A lone tyrosine on a basic helix: reading a luxR-type domain through its binder

The target is an HTH luxR-type domain-containing protein from Bacteroidota, and the site studied here centers on the only tyrosine in its sequence. Around that aromatic ring sit several arginines and lysines, so a binder meets a greasy spot inside a positively charged surface. Domains of this family typically bind DNA, which fits that basic character. The binder is an antibody Fv, made of a VH and a VL chain. Every structure and outcome below is computed, from modelled complexes, and none has been tested in the laboratory.

Target sequence: MIEQNFVQDKDWDDFRQIFEQVHQDFFQRLQRNSQDLTPSDLRLASLIRLNIPSKDIAVVLGISPDSLRIARYRLRKKLGMTQGDSLSHFIGSL

Starting design: VH: QVQLKESGPGLVAPSQSLSITCTVSGFEDTWSDDHWVRQPPGKGLEWLGVITYNGKAGYNSALMSRVSISKDNSKSQVFLKMKSLQTDDTAMYYCARIDSDPKKPDRIHFYWGQGTSVTVSS VL: QAVVTQESALTTSPGETVTLTCRSSTGADITENPVNWVQEKPDHLFTGLIGGTSNRNPGVPARFSGSLIGDKAALTITGAQTEDEAIYFCALNLHFQLVFGGGTKLTVL

Predicted complex (target, then binder):
Amino acid sequence: MIEQNFVQDKDWDDFRQIFEQVHQDFFQRLQRNSQDLTPSDLRLASLIRLNIPSKDIAVVLGISPDSLRIARYRLRKKLGMTQGDSLSHFIGSL
Amino acid sequence: QVQLKESGPGLVAPSQSLSITCTVSGFEDTWSDDHWVRQPPGKGLEWLGVITYNGKAGYNSALMSRVSISKDNSKSQVFLKMKSLQTDDTAMYYCARIDSDPKKPDRIHFYWGQGTSVTVSS
Amino acid sequence: QAVVTQESALTTSPGETVTLTCRSSTGADITENPVNWVQEKPDHLFTGLIGGTSNRNPGVPARFSGSLIGDKAALTITGAQTEDEAIYFCALNLHFQLVFGGGTKLTVL
């Protein structure tokens, strides 16, 4: 059910509002780490924050597993995580 | 066409420092991560470190006290500096680029330099 | 502490399909991290083949392809040629650290 709500822009906007009620300041805290974060990066980070398995993240975002692998790699790069915790652990601590 | 060319000193005396420059041509992508790798004679590949597009560096933990990586984007150059060289630092040294185009988010390419030989000998 | 393992040697013949594999020993996630492939020919001539697990570099012949088979990364050469005789390394990109395998020597007879 949540997976289908992320494909379109209006579904994302609705999800973001609900997400921010539960995880206040999450996107602000995330964006302190990088000026290069795109809406797609924010969508990916929110799904990681919810502990959604990678295969289900790919379905929710409407992308291939290969594209998700690259998207995770790029998100780590933007966050400057060259020596540190896993992406899931870092995002989970926000 | 993307090309990576390493330029280094060739011969280094023991205990001295090494500086190698990797010059990248045929590309203006600022989203690339640049790695340094070496291959000692008759051995496999050893990763030395990386510098990411935003200037963050990471290093092989066994070598991090001796290795420094930096870059100059205005000259399309990446630098390896290594101190306290010994004879077992003799190797071919390569720069390698993992390149991604921000306009083509599914595309990552792996480019490899031609290498430069470094011999540490008294 | 991930250790990446490849076949030490494989032999094939011209026109055959051969698959080289790359696996991790420590729970490093081959399926969730990019794997790169590089070819080494005599006199230390390295050529990047595959980035991001499956992305063939411009100019690399179409007979080379990268994929996942289960929890292993794979380099497949469809219709091997004599000039494909080389050493092939995979590199797991684990949190911006490249973890290289020991290399596979491919002989084409």

Residues are numbered sequentially along each chain. The tyrosine is Tyr73, flanked by Arg69, Ile70, Arg72, Arg74, Arg76 and Lys77. In the starting design, VH Ile108, VL Pro34, VL Asn93 and VL Phe96 all pack against Tyr73, and VH Asp33 hydrogen-bonds to it. Acidic residues answer the basic ones: VH Asp33 forms a salt bridge with the target's Lys77, and VL Glu32 forms one with Arg72. This is the first working design.

The first design changes VH Asp33, in CDR-H1, to Gly. It is predicted to impair binding, so the working design stays as it was. Asp33 hydrogen-bonds to the target's Tyr73 and pairs with Lys77. Glycine has no side chain to do either job, which probably explains the loss. The model does not place the variant with confidence, so its new contacts cannot be read.

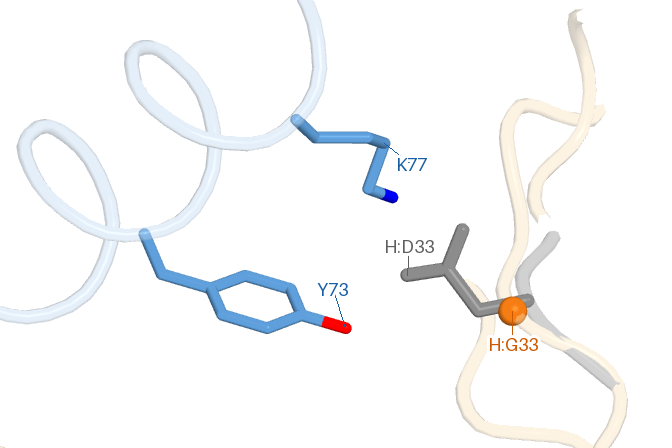
VH Asp33 to Gly near the target's Tyr73 and Lys77, with the variant laid onto the earlier design's pose; the old side chain is gray, the new one orange and the target's residues blue. The close-ups each come from a single predicted structure, whose polar contacts are dashed; the text follows the consensus of the predictions, so the two can differ.

Next, VL Pro34 in CDR-L1 becomes Arg. Predicted affinity decreases, and the substitution is not kept. Proline is a compact, uncharged residue resting on the target's Arg69 and Tyr73. Arginine brings a positive charge close to Arg69, and repulsion between like charges is a plausible reason for the drop, though the variant's own pose is too uncertain to confirm it.

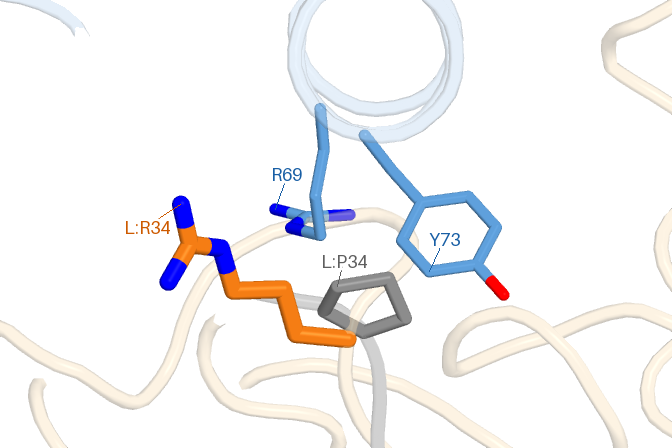
VL Pro34 to Arg beside the target's Arg69 and Tyr73, with the variant laid onto the earlier design's pose.

In CDR-H3, VH Asp106 is replaced by Thr. Binding is predicted to be about unchanged, and the working design carries on without it. Asp106 only grazes the target's Ile70 and Arg74, and the threonine is just as lightly engaged, adding a slight touch on Ser67. Elsewhere, the backbone hydrogen bond from VH Trp31 to Lys77 disappears. A side chain this marginal probably has little influence either way.

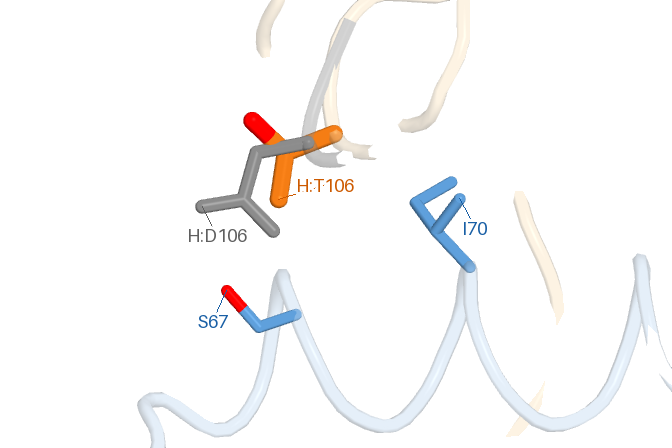
VH Asp106 to Thr, with the target's Ser67 and Ile70.

The following design turns VL Gly52, in CDR-L2, into Arg. The substitution is predicted to destabilize the complex, and it is dropped. Gly52 makes no steady contact with the target, so there is no lost interaction to blame, and the variant's pose is not reliable. One possibility is that a long, positively charged side chain is unwelcome next to such a basic surface.

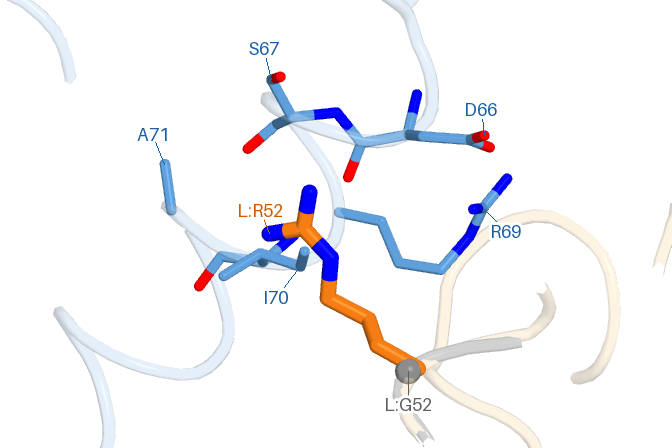
VL Gly52 to Arg near the target's Asp66, Ser67, Arg69, Ile70 and Ala71, with the variant laid onto the earlier design's pose.

VH Gly58, in CDR-H2, is then changed to Asp. This is expected to reduce affinity, and the working design is retained. The glycine lies lightly against the target's Thr82 and Gln83, away from the main basic cluster. Aspartate adds both bulk and charge where there was no side chain, and the bulk may simply not fit. With no trustworthy pose for the variant, that remains a guess.

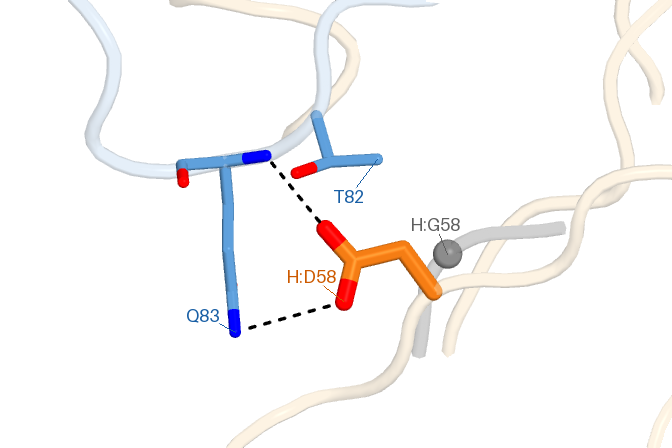
VH Gly58 to Asp, with the target's Thr82 and Gln83.

At VH Ile98, in CDR-H3, the substitution is Val. The predicted effect on binding is close to nil, and the isoleucine is kept. Ile98 makes slight contact with the target's Tyr73, while the valine packs against it more firmly. That closer contact does not translate into a predicted gain. Both side chains are aliphatic and similar in size, so near-equivalence is reasonable.

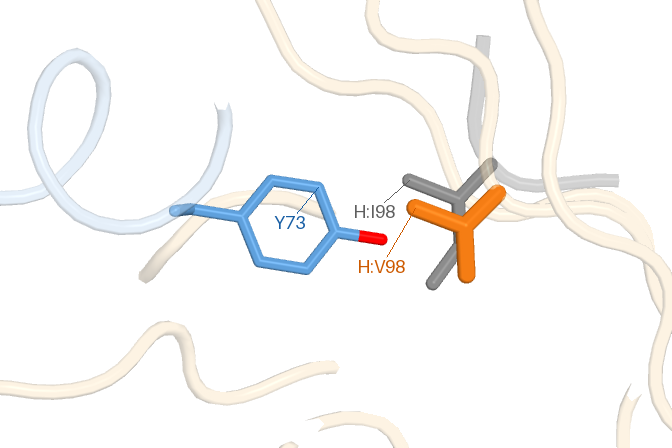
VH Ile98 to Val beside the target's Tyr73.

VL Ile30, in CDR-L1, becomes Ser. The design is predicted to impair binding and is set aside. The contacts offer little explanation, because Ile30 merely brushes the target's Arg69 and the serine variant has no dependable pose. Serine is smaller and more polar, so the loss of a hydrophobic side chain may matter to the loop itself as much as to the target.

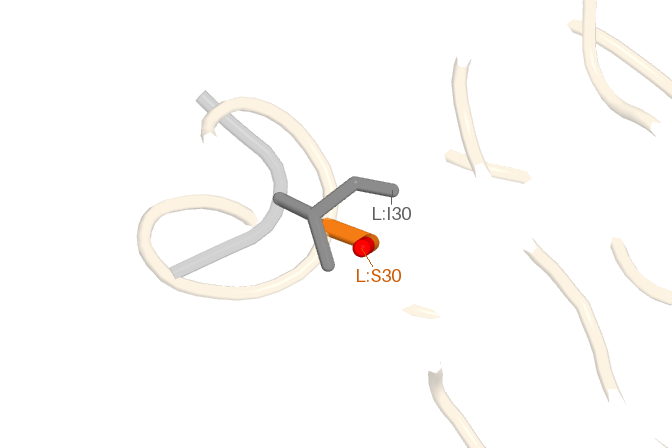
VL Ile30 to Ser; no target residue is close enough to be drawn.

VH Asp33 comes up again, this time replaced by Leu. Predicted affinity decreases, and Asp33 stays in the working design. Leucine, unlike glycine, offers a sizeable side chain, but it can neither hydrogen-bond to the target's Tyr73 nor pair with the charge on Lys77. Filling the space seems not to make up for the missing polar and charged groups, although the variant's pose is again uncertain.

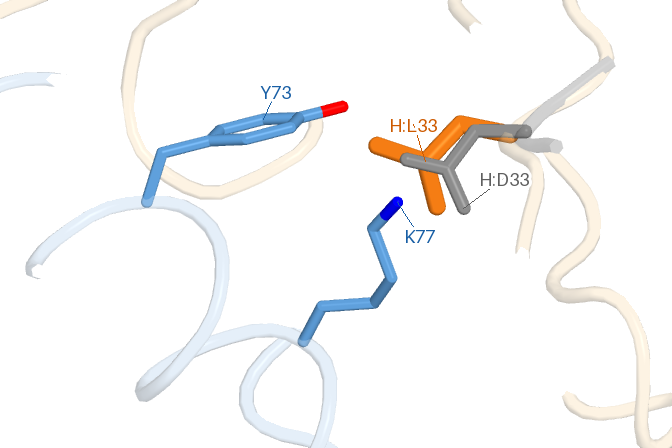
VH Asp33 to Leu near the target's Tyr73 and Lys77, with the variant laid onto the earlier design's pose.

VL Glu32, in CDR-L1, is swapped for Thr. The complex is predicted to be destabilized, so the glutamate remains. Glu32 hydrogen-bonds to the target's Ser54 and forms a salt bridge with Arg72. Threonine can still hydrogen-bond in principle, but it carries no charge, and losing the partner for Arg72 is the likeliest cost. The model gives no firm arrangement for the new side chain.

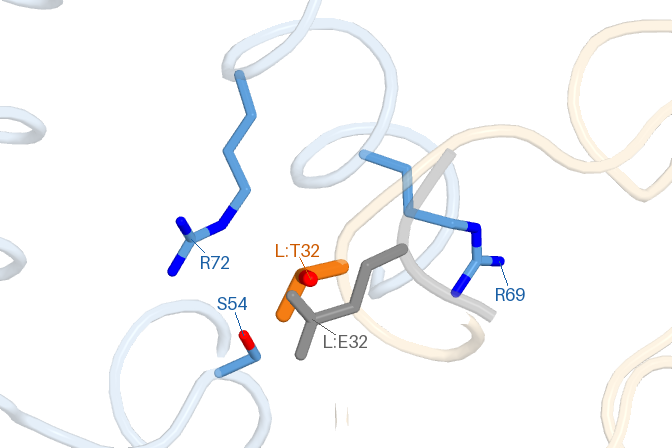
VL Glu32 to Thr, with the target's Ser54, Arg69 and Arg72.

Its neighbor VL Thr31 is changed to Glu. This substitution is predicted to improve binding, and it enters the working design. The backbone of residue 31 hydrogen-bonds to the target's Arg69 both before and after, so that contact is not what changes. The glutamate side chain adds negative charge close to a basic surface, which may help. Other contacts also appear: VH Trp47 packs on Gln83, VH Ile98 on Tyr73 and VL Glu32 on Arg72.

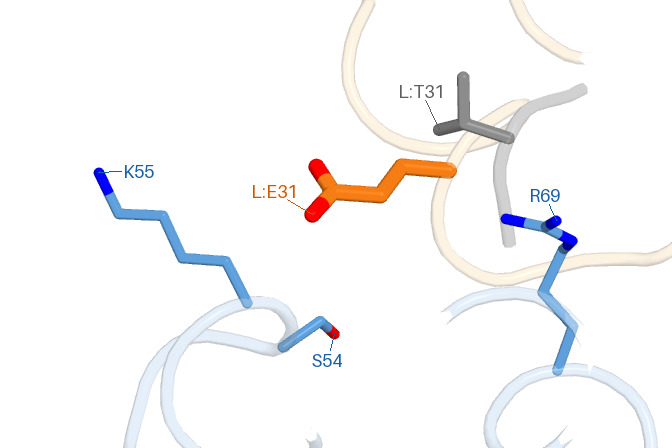
VL Thr31 to Glu, with the target's Ser54, Lys55 and Arg69.

On this new background, VH Asp33 is once more changed to Gly. The complex is predicted to be strongly destabilized, and the substitution is rejected. Asp33 still hydrogen-bonds to the target's Tyr73 and bridges to Lys77, and glycine again removes the groups that do so. The predicted penalty is large here, but the variant's uncertain pose does not show why.

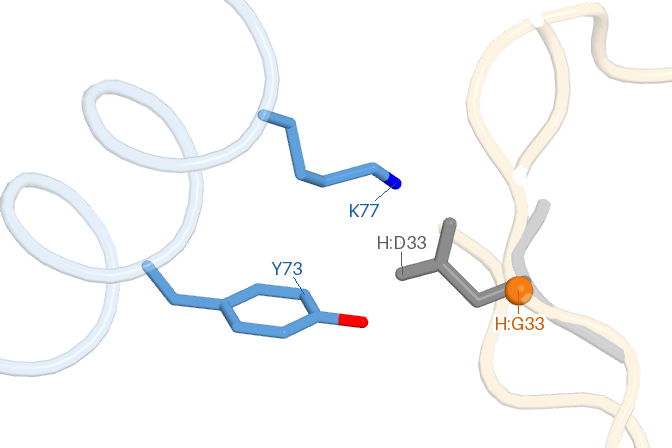
VH Asp33 to Gly in the updated design, near the target's Tyr73 and Lys77, with the variant laid onto the earlier design's pose.

VL Pro34 is now replaced by Trp. Affinity is expected to be reduced, and the proline stays. In the working design Pro34 packs on the target's Tyr73, and a large aromatic partner might look attractive for a tyrosine. Tryptophan is far bulkier than proline, however, and may be too big for the space. Its placement is not confident enough to settle the matter.

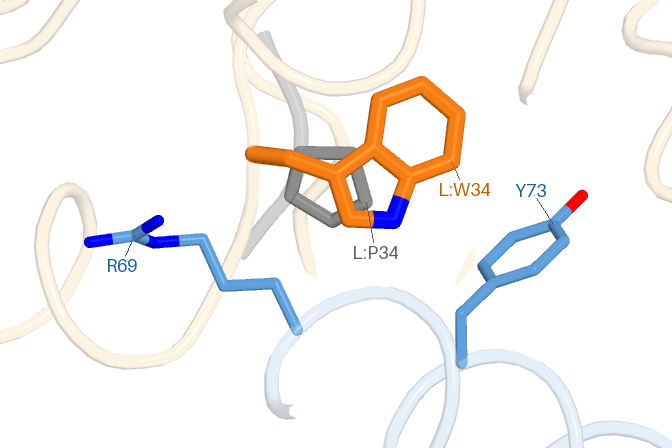
VL Pro34 to Trp, with the target's Arg69 and Tyr73.

VH Ile108, in CDR-H3, is exchanged for Leu. Predicted affinity increases, and the leucine joins the working design. Both side chains pack on the target's Ile70 and Tyr73, so the listed partners at this position are identical. The two residues are isomers, differing in where they branch, and leucine's shape may simply suit this hydrophobic patch better. Away from the site, VH Thr52 now packs on Thr82, while VH Trp47 lets go of Gln83.

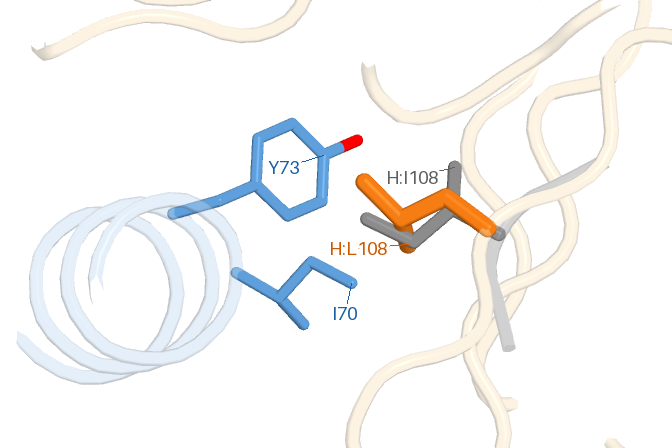
VH Ile108 to Leu, with the target's Ile70 and Tyr73.

In CDR-L2, VL Thr53 becomes Val. The change is predicted to impair binding, and the threonine is kept. The contacts do not explain this: both side chains pack on the target's Arg69, and the variant even gains backbone hydrogen bonds from VH Asp101 and VH Lys104 to Arg74 and from VL Asn33 to Arg69. It loses the packing of VH Thr52 on Thr82. Valine lacks threonine's hydroxyl, which may count in this polar setting.

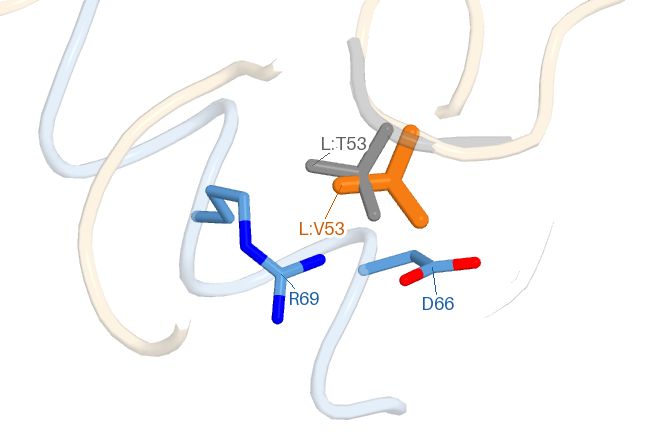
VL Thr53 to Val, with the target's Asp66 and Arg69.

VL Phe96, in CDR-L3, is changed to Leu. The design is predicted to stabilize the complex, and it becomes the working design. Phenylalanine packs on the target's Tyr73, Arg76, Lys77, Met81 and Thr82; leucine keeps all of these except Met81. The packing of VH Thr52 on Thr82 is lost as well. Fewer contacts with a better prediction suggests that the smaller, non-aromatic side chain fits more comfortably.

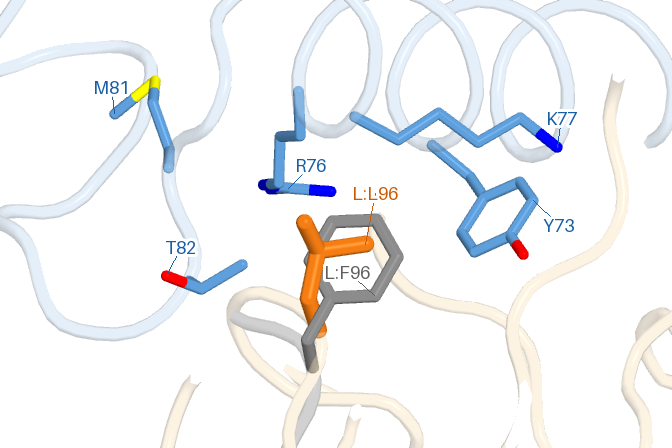
VL Phe96 to Leu, with the target's Tyr73, Arg76, Lys77, Met81 and Thr82.

VL Pro34 is then replaced by Ile. Binding is predicted to stay much the same, so the proline is retained. Isoleucine keeps the packing on the target's Arg69 and Tyr73 and adds Ile70, while VL Leu96 picks up Met81. These extra contacts bring no clear predicted benefit. A mid-sized hydrophobic side chain appears to be an acceptable stand-in for proline.

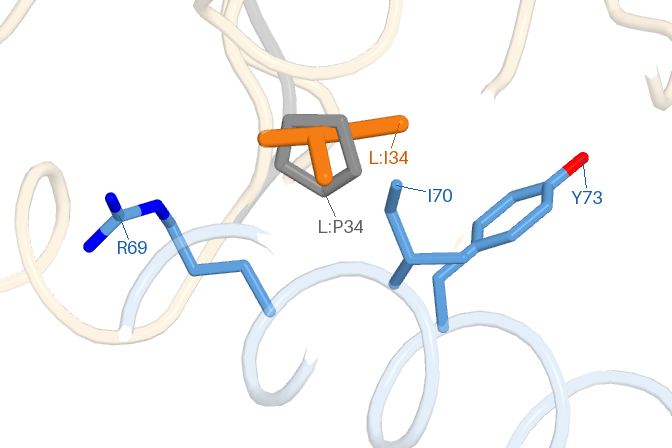
VL Pro34 to Ile, with the target's Arg69, Ile70 and Tyr73.

The overall best is therefore the design carrying VL Thr31 to Glu, VH Ile108 to Leu and VL Phe96 to Leu. Its predicted improvement over the start is large, though confidence in the modelled interface is only moderate.

Final design: VH: QVQLKESGPGLVAPSQSLSITCTVSGFEDTWSDDHWVRQPPGKGLEWLGVITYNGKAGYNSALMSRVSISKDNSKSQVFLKMKSLQTDDTAMYYCARIDSDPKKPDRLHFYWGQGTSVTVSS VL: QAVVTQESALTTSPGETVTLTCRSSTGADIEENPVNWVQEKPDHLFTGLIGGTSNRNPGVPARFSGSLIGDKAALTITGAQTEDEAIYFCALNLHLQLVFGGGTKLTVL

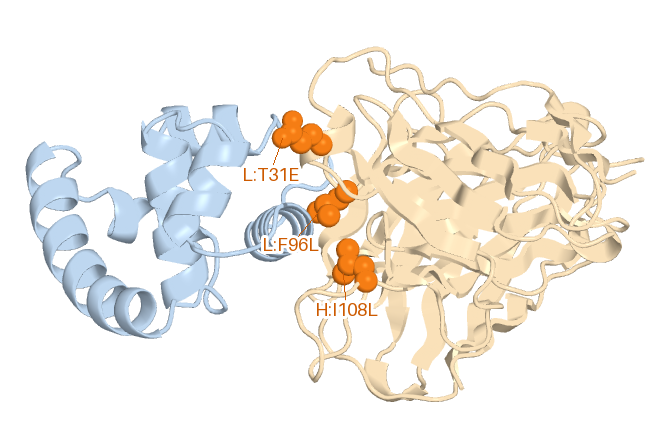
The whole final complex, with the target pale blue, the binder pale orange and the side chains that differ from the start shown as orange spheres.

What does this target want from a binder? The predictions favor a hydrophobic cluster around Tyr73, ringed by acidic side chains that suit the basic helix. In the cluster, leucine is favored over isoleucine at VH 108 and over phenylalanine at VL 96. VL 34 accepts proline or isoleucine, but not arginine or tryptophan, so neither added positive charge nor great bulk is favored there. VH 98 takes isoleucine or valine equally well.

Among the acidic positions, VH Asp33 is the clearest to preserve, since both glycine and leucine are predicted to be worse. In the final model it still hydrogen-bonds to Tyr73, although its salt bridge with Lys77 is no longer seen. VL Glu32 is favored over threonine, and glutamate is favored at VL 31, even though no direct side-chain contact accounts for that gain.

At the edges, the predictions favor keeping VL Thr53, VL Ile30 and the glycines at VL 52 and VH 58, for reasons the contacts leave largely open. VH 106 tolerates either aspartate or threonine. The broader lesson is that counting contacts can mislead: here, matching charge and size to each spot is the better guide, and even that remains a prediction until someone measures binding.